Biochemist: The target is a carboxypeptidase-like regulatory domain-containing protein from an unclassified Empedobacter, possibly just one domain of it. Its sequence is: MNKKLYSLKKIFFLTALFGGTFLFAQTKVTGTVEDVNGPIDQATVNVKGTNITTTTDADGLYQLTLEPGKYEIIVSKIGEPTTTQTINVLDENEISLDFFLQSIRILILAKSF

The starting binder is an antibody Fv: VH: QVQLKESGPGLVAPSQSLSITCTVSGFSLTKYKVNWVRQPPGKGLEWLGMIYYNGSARYNSALKSRLSISKDNSKSQVFLKMNSLHTDDTARYYCARVQESSMHYWGQGTTLTVSS VL: DIQMTQSPASLSASVGETVTITCRASGNINGNLAWYQQKQGKSPQLLVYYADKLRDGVPSRFSGSGSGTQYSLKINSLQPEDFGSYYCQHHYIWPFTFGGGTKLEIK

The two are predicted to dock like this:
Amino acid sequence: MNKKLYSLKKIFFLTALFGGTFLFAQTKVTGTVEDVNGPIDQATVNVKGTNITTTTDADGLYQLTLEPGKYEIIVSKIGEPTTTQTINVLDENEISLDFFLQSIRILILAKSF
Amino acid sequence: QVQLKESGPGLVAPSQSLSITCTVSGFSLTKYKVNWVRQPPGKGLEWLGMIYYNGSARYNSALKSRLSISKDNSKSQVFLKMNSLHTDDTARYYCARVQESSMHYWGQGTTLTVSS
Amino acid sequence: DIQMTQSPASLSASVGETVTITCRASGNINGNLAWYQQKQGKSPQLLVYYADKLRDGVPSRFSGSGSGTQYSLKINSLQPEDFGSYYCQHHYIWPFTFGGGTKLEIK
């Protein structure tokens, strides 16, 4: 009788069950952050009141993973005004939400006199 | 100035494949997203898909299995490809530049007729 | 997917009248709504985006309003050049579906 073989099969079976159930509970939230000059690299995307945060890449793209609920998503970059949008995550597999930021550089040029 | 211009084959037989080219000028495809929209004769507008700055795309759910959107940044061209054409694909096809999440600039459109 | 229900499907009105076209989303779109005008034989043109922001060059007799799932386009003092078709589209989460359209005809 090989007890080690039975133990390995039980461990593998339980791991597969837990892995499967977690994947169904979450929604990918993706999108772009841009201004009048195009996509914004290294903008911070934060879920208000949580520690859930990410940054945009060189193409202005971000991704968050959220459970069902209502969220305020805040986008910021150093030297720029923040932009906030709300989102209601239900049973979607994926949501795309894009942000448009007002450029602080335009505001600085307008004050130069 | 921002311009978009669609070009395509005009007439295609059923079951064939379609390729429509959107040629853009006055902006860079690395800075702006582009939508594809179609309109069958006498009917409303239908969003087909969007290509992002990095070349990734999102598609109309009903057409996803038959659609492909790609681009060539150096040629300032966006491509719409559709397989397994049928007569219901007869429409005017538009490309449009997205700005502030809306289509501020549209091409003139090109007509595709799918007929035996 | 979020579906857009636009009404009425057609509308007849006289020059100088005020008309309202409505659009209902099957889910909350947080003000992410655009209105397009299409004159016969022409490409669509953006009128309003983010529910109430008027595109530069659009006459002030056009206005958008609404929140949540219900949105409206209002045209005050209708002019002859305003007849044609009108479409709403949400720009919230993909796919970005259009409403069925409203054909505005002059009496």

Where is the site?

Structural biologist: It spans strands and loops, including Thr32, Glu34, Pro39 and the stretch from Thr86 to Phe100, and is rich in acidic residues. Numbering is sequential along each chain, with H: for heavy, L: for light and no prefix for the target. Every structure and outcome here is computed, not measured. Each step is compared with the incumbent, the best design so far.

Biochemist: What does glycine in place of H:Asn54, in CDR-H2, do?

Structural biologist: It is predicted to be harmless, though no gain, so the incumbent stays. Asparagine rests against Asp59 and Leu61; the glycine variant cannot be placed confidently, leaving its contacts unknown.

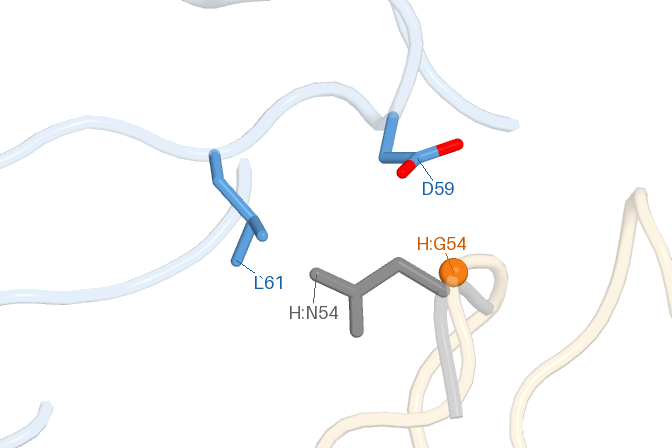
Glycine in place of H:Asn54 near Asp59 and Leu61, with the old side chain gray, the new orange and target residues blue. The close-ups each come from a single predicted structure, whose polar contacts are dashed; the text follows the consensus of the predictions, so the two can differ.

Biochemist: And asparagine in place of its neighbor H:Tyr53?

Structural biologist: Predicted affinity decreases. Tyrosine lies against Thr32, Glu34 and Pro39 and hydrogen-bonds to Glu34. The variant's pose is uncertain, but asparagine is probably too small to cover that patch.

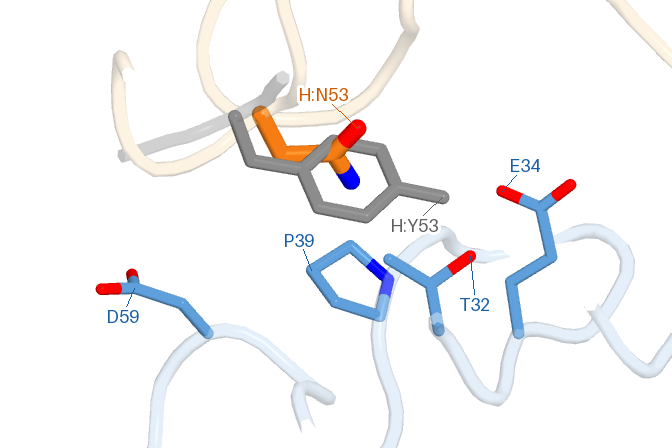
Asparagine in place of H:Tyr53, overlaid on the earlier pose, with Thr32, Glu34 and Pro39.

Biochemist: Alanine in place of L:Asn30, in CDR-L1?

Structural biologist: Computed binding is about unchanged, and the incumbent stays. Asparagine hydrogen-bonds to Thr86 through both backbone and side chain, while alanine only grazes it. Those bonds seem to add little, perhaps because water serves as well.

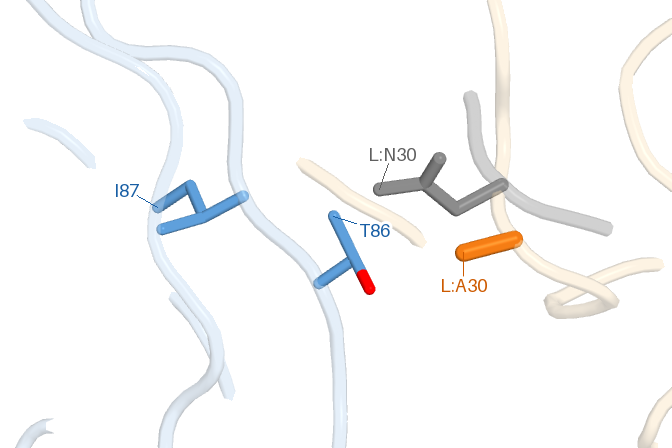
Alanine in place of L:Asn30, beside Thr86 and Ile87.

Biochemist: What about serine in place of H:Asn54, with tryptophan in place of L:Tyr92 in CDR-L3?

Structural biologist: That is expected to be a weaker binder. The original residues touch Asp59 and Leu61, and Leu97, respectively. No reliable pose emerges, and neither replacement can be blamed alone.

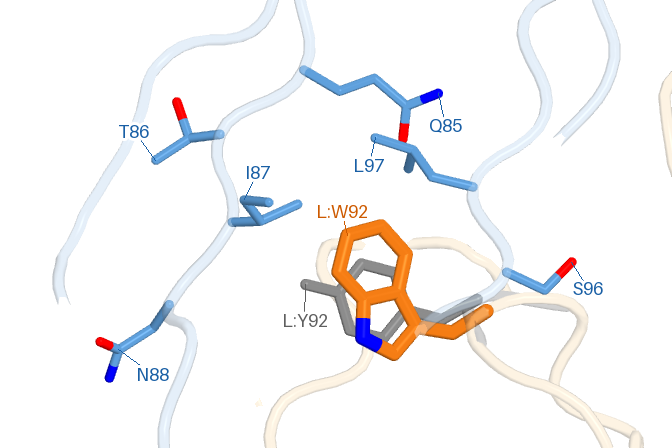
Tryptophan in place of L:Tyr92, near Ser96 and Leu97.

Biochemist: Glutamate in place of H:Gln99 in CDR-H3, with arginine in place of L:Phe96 in CDR-L3?

Structural biologist: Predicted affinity increases greatly, making this the incumbent. Neither original residue has a steady target contact, nor does the glutamate, but arginine hydrogen-bonds to Ser96.

The pose also shifts. H:Ser101 gains a hydrogen bond to Asp98, while L:Tyr92 trades Leu97 for Ile95 and forms a backbone-to-backbone hydrogen bond with Ser96. H:Tyr52 loses its bond to Ser96. The new register may explain the gain, but the credit belongs to the pair.

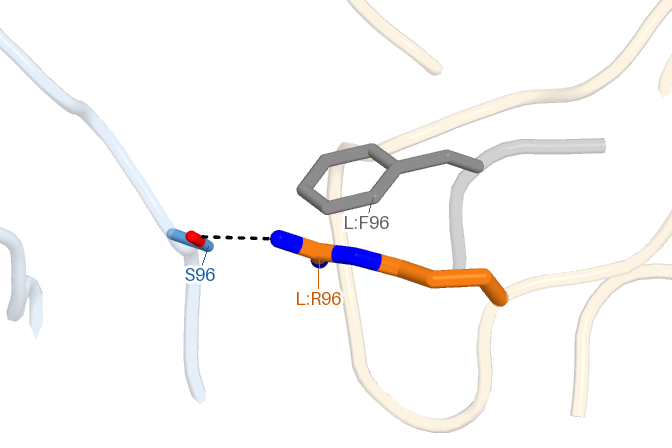
Arginine in place of L:Phe96, with target Ser96.

Biochemist: Isoleucine in place of L:Gly27, in CDR-L1?

Structural biologist: Computed binding goes down. Glycine has no steady contact, isoleucine just brushes Glu92, and H:Tyr53 loses a hydrogen bond to Thr32. A branched, greasy side chain may suit neither the loop nor its acidic neighbor.

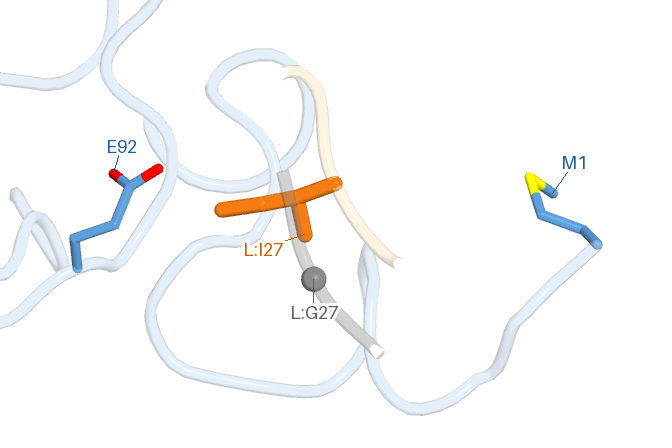
Isoleucine in place of L:Gly27, with Met1 and Glu92.

Biochemist: How does arginine in place of H:Lys31, in CDR-H1, fare?

Structural biologist: It is less likely to bind, by the model. Lysine skims Asn37, Gly38 and Pro39, whereas arginine hydrogen-bonds to the Asn37 backbone. The contacts don't explain the decline.

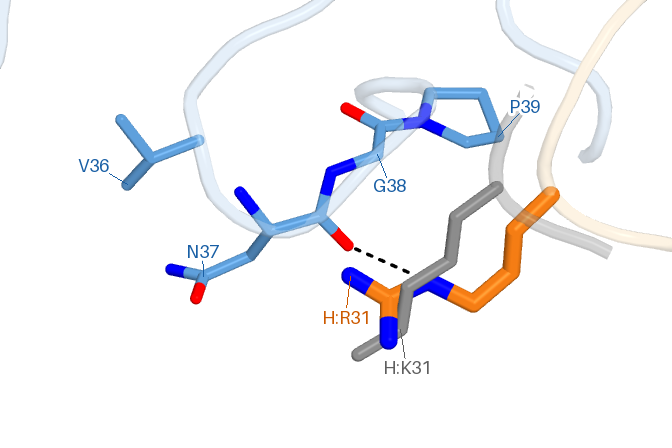
Arginine in place of H:Lys31, beside Asn37, Gly38 and Pro39.

Biochemist: In CDR-L3, arginine in place of L:Ile93 and tyrosine in place of L:Trp94?

Structural biologist: The pair is predicted to be very harmful. Isoleucine sits against Glu92 and Ile95, and tryptophan against Glu94 and Ser96. Losing that close fit could be the cause, but the variant has no dependable pose and the two effects cannot be separated.

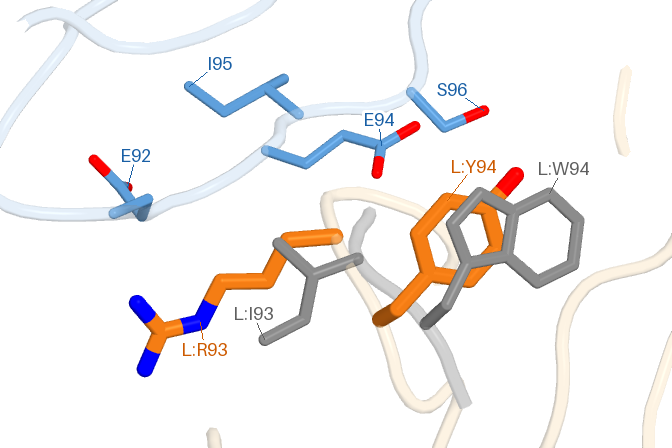
Arginine in place of L:Ile93 and tyrosine in place of L:Trp94, with Glu92, Glu94, Ile95 and Ser96.

Biochemist: Glycine in place of L:Asn28, in CDR-L1?

Structural biologist: Predicted affinity decreases. Asparagine hydrogen-bonds to the Asn88 backbone, and glycine keeps no steady contact. The missing bond, or a floppier loop, plausibly accounts for it.

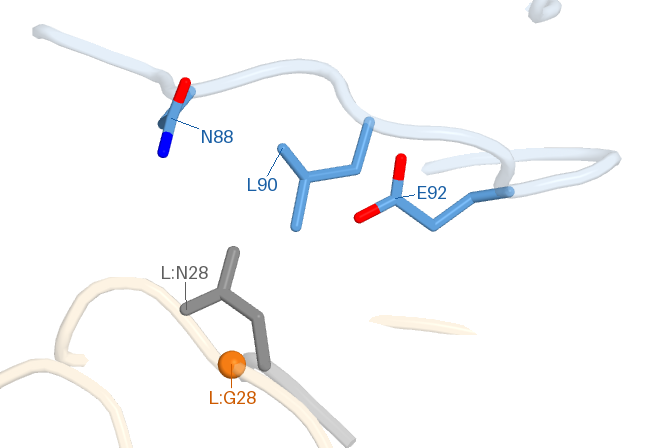
Glycine in place of L:Asn28, near Asn88, Leu90 and Glu92.

Biochemist: What happens with methionine in place of L:Tyr92?

Structural biologist: A much weaker binder is expected. Tyrosine lies against Glu92 and Ile95 and pairs its backbone with Ser96; methionine only brushes Ile95 and Ser96. H:Asn54 also loses Asp59, and L:Asn30 its bond to the Thr86 backbone. The tyrosine ring may brace the loop in a way a flexible chain cannot.

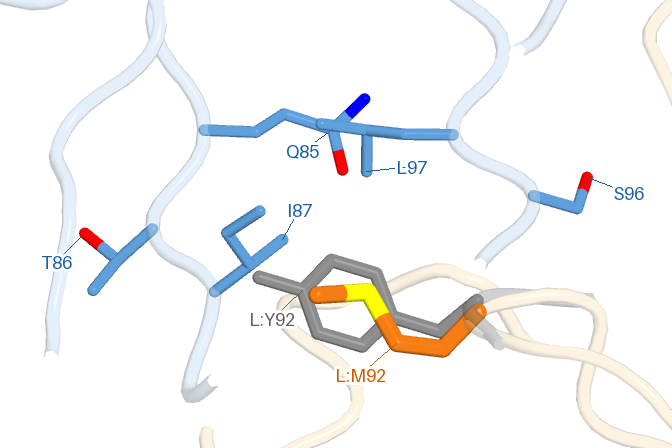
Methionine in place of L:Tyr92, the old binder overlaid on the new pose, with Thr86, Ser96 and Leu97.

Biochemist: Glycine in place of H:Lys33, in CDR-H1?

Structural biologist: Computed binding goes down sharply. Lysine hydrogen-bonds to Thr32 and forms salt bridges with Glu34 and Asp98. The variant's placement is doubtful, but glycine can supply none of these, suggesting that this charge is an anchor.

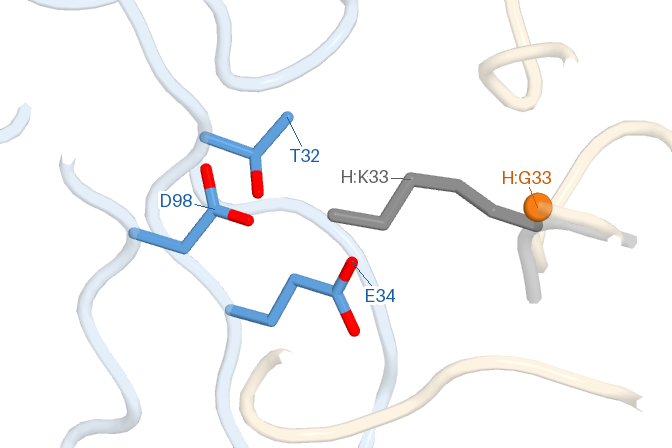
Glycine in place of H:Lys33, with Thr32, Glu34 and Asp98.

Biochemist: Tryptophan in place of L:Tyr50, in CDR-L2?

Structural biologist: By the model, it is far less likely to bind. Tyrosine grazes Asp98, tryptophan makes no steady contact, and the H:Tyr53 bond to Thr32 disappears. So little direct contact hardly explains the drop; the larger ring may disturb neighboring loops.

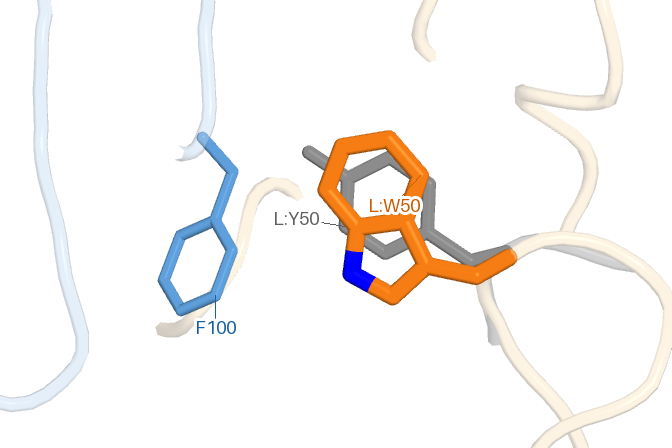
Tryptophan in place of L:Tyr50, the old binder overlaid on the new pose, with Phe100.

Biochemist: Arginine in place of H:Glu100, in CDR-H3?

Structural biologist: This is predicted to be helpful, and it becomes the incumbent. Both side chains rest on target Phe100. Arginine's flat, charged tip may suit the aromatic ring better, and a positive charge probably suits this acidic surface.

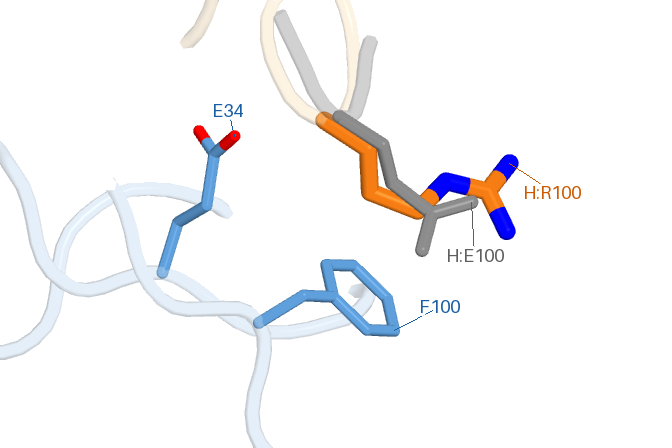
Arginine in place of H:Glu100, with Glu34 and Phe100.

Biochemist: And glycine in place of H:Asn54, on this incumbent?

Structural biologist: Predicted affinity increases, so it is carried forward. Asparagine now leans on Asp59 alone, which glycine scarcely touches. Glycine might ease the loop's turn, though the contacts don't establish that. The same replacement made no difference earlier, so context appears to matter.

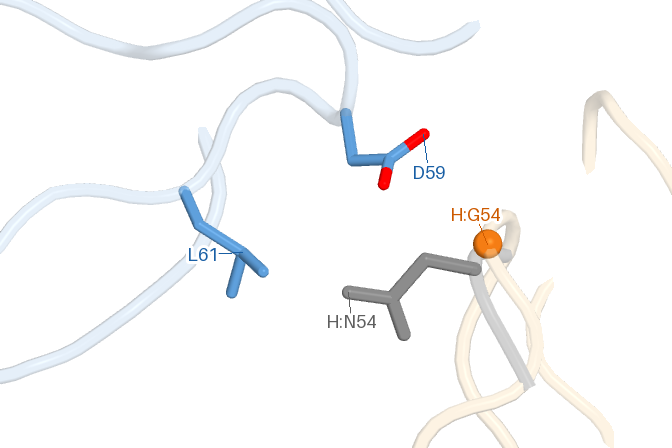
Glycine in place of H:Asn54, near Asp59 and Leu61.

Biochemist: Valine in place of H:Arg100?

Structural biologist: Computed binding goes down. The contact with Phe100 gives way to a faint one with Glu34. Valine presumably lacks both the reach that glutamate and arginine share and arginine's positive charge.

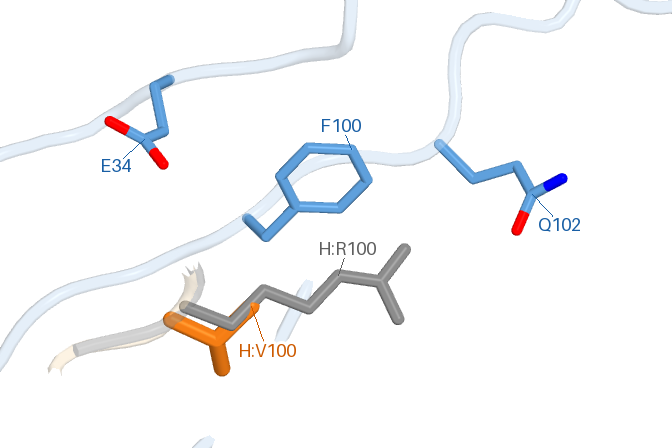
Valine in place of H:Arg100, with Glu34, Phe100 and Gln102.

Biochemist: Arginine in place of H:Tyr53, together with asparagine in place of L:Ile93?

Structural biologist: Expect a far weaker binder. Tyrosine covers Thr32 and Pro39 and bonds to Glu34, while isoleucine meets Glu92. The new pose is unreliable and the blame cannot be divided, though every variant altering either position has a poorer prediction.

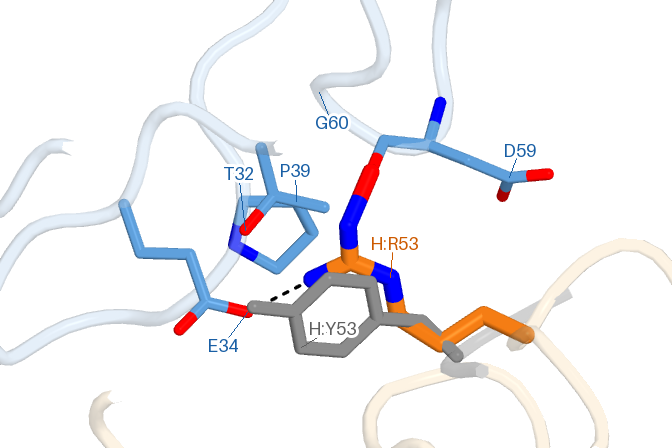
Arginine in place of H:Tyr53, with Thr32, Glu34 and Pro39.

Biochemist: Which design is best overall?

Structural biologist: The one carrying H:Gly54, H:Glu99, H:Arg100 and L:Arg96. It is expected to be a much stronger binder than the start, and its modelled interface is confident. Its sequence is: VH: QVQLKESGPGLVAPSQSLSITCTVSGFSLTKYKVNWVRQPPGKGLEWLGMIYYGGSARYNSALKSRLSISKDNSKSQVFLKMNSLHTDDTARYYCARVERSSMHYWGQGTTLTVSS VL: DIQMTQSPASLSASVGETVTITCRASGNINGNLAWYQQKQGKSPQLLVYYADKLRDGVPSRFSGSGSGTQYSLKINSLQPEDFGSYYCQHHYIWPRTFGGGTKLEIK

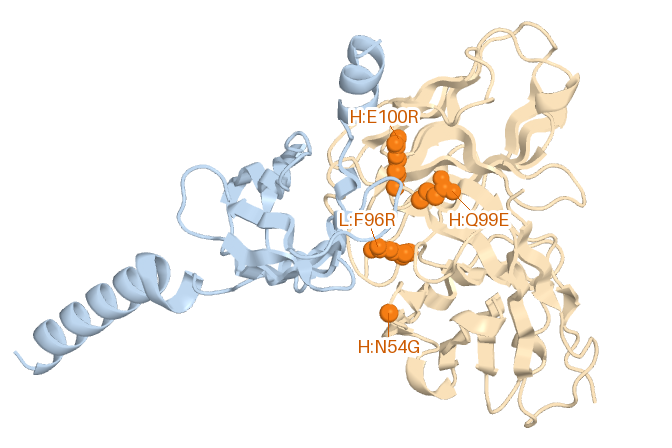
The final complex, with the target pale blue, the binder pale orange and side chains differing from the start as orange spheres.

Biochemist: So what does this target want from a binder?

Structural biologist: The predictions favor well-placed positive charges: H:Lys33 at Thr32 and Asp98, H:Arg100 against Phe100, and L:Arg96 at Ser96, the last supported only together with H:Glu99. They favor tyrosine at H:53, over Thr32 and Pro39, and at L:92, against Ile95 with its backbone bonded to Ser96. L:Ile93 and L:Trp94 line the same stretch of target, though their separate worth is unresolved. Glycine suits H:54 in the final setting, and asparagine suits L:28.

They disfavor stripping away the lysine anchor, replacing those tyrosines, shortening H:100 to valine, and adding bulk at L:27 or L:50. Despite the acidic site, arginine is not welcome everywhere: at H:31, predicted binding falls even with a new hydrogen bond.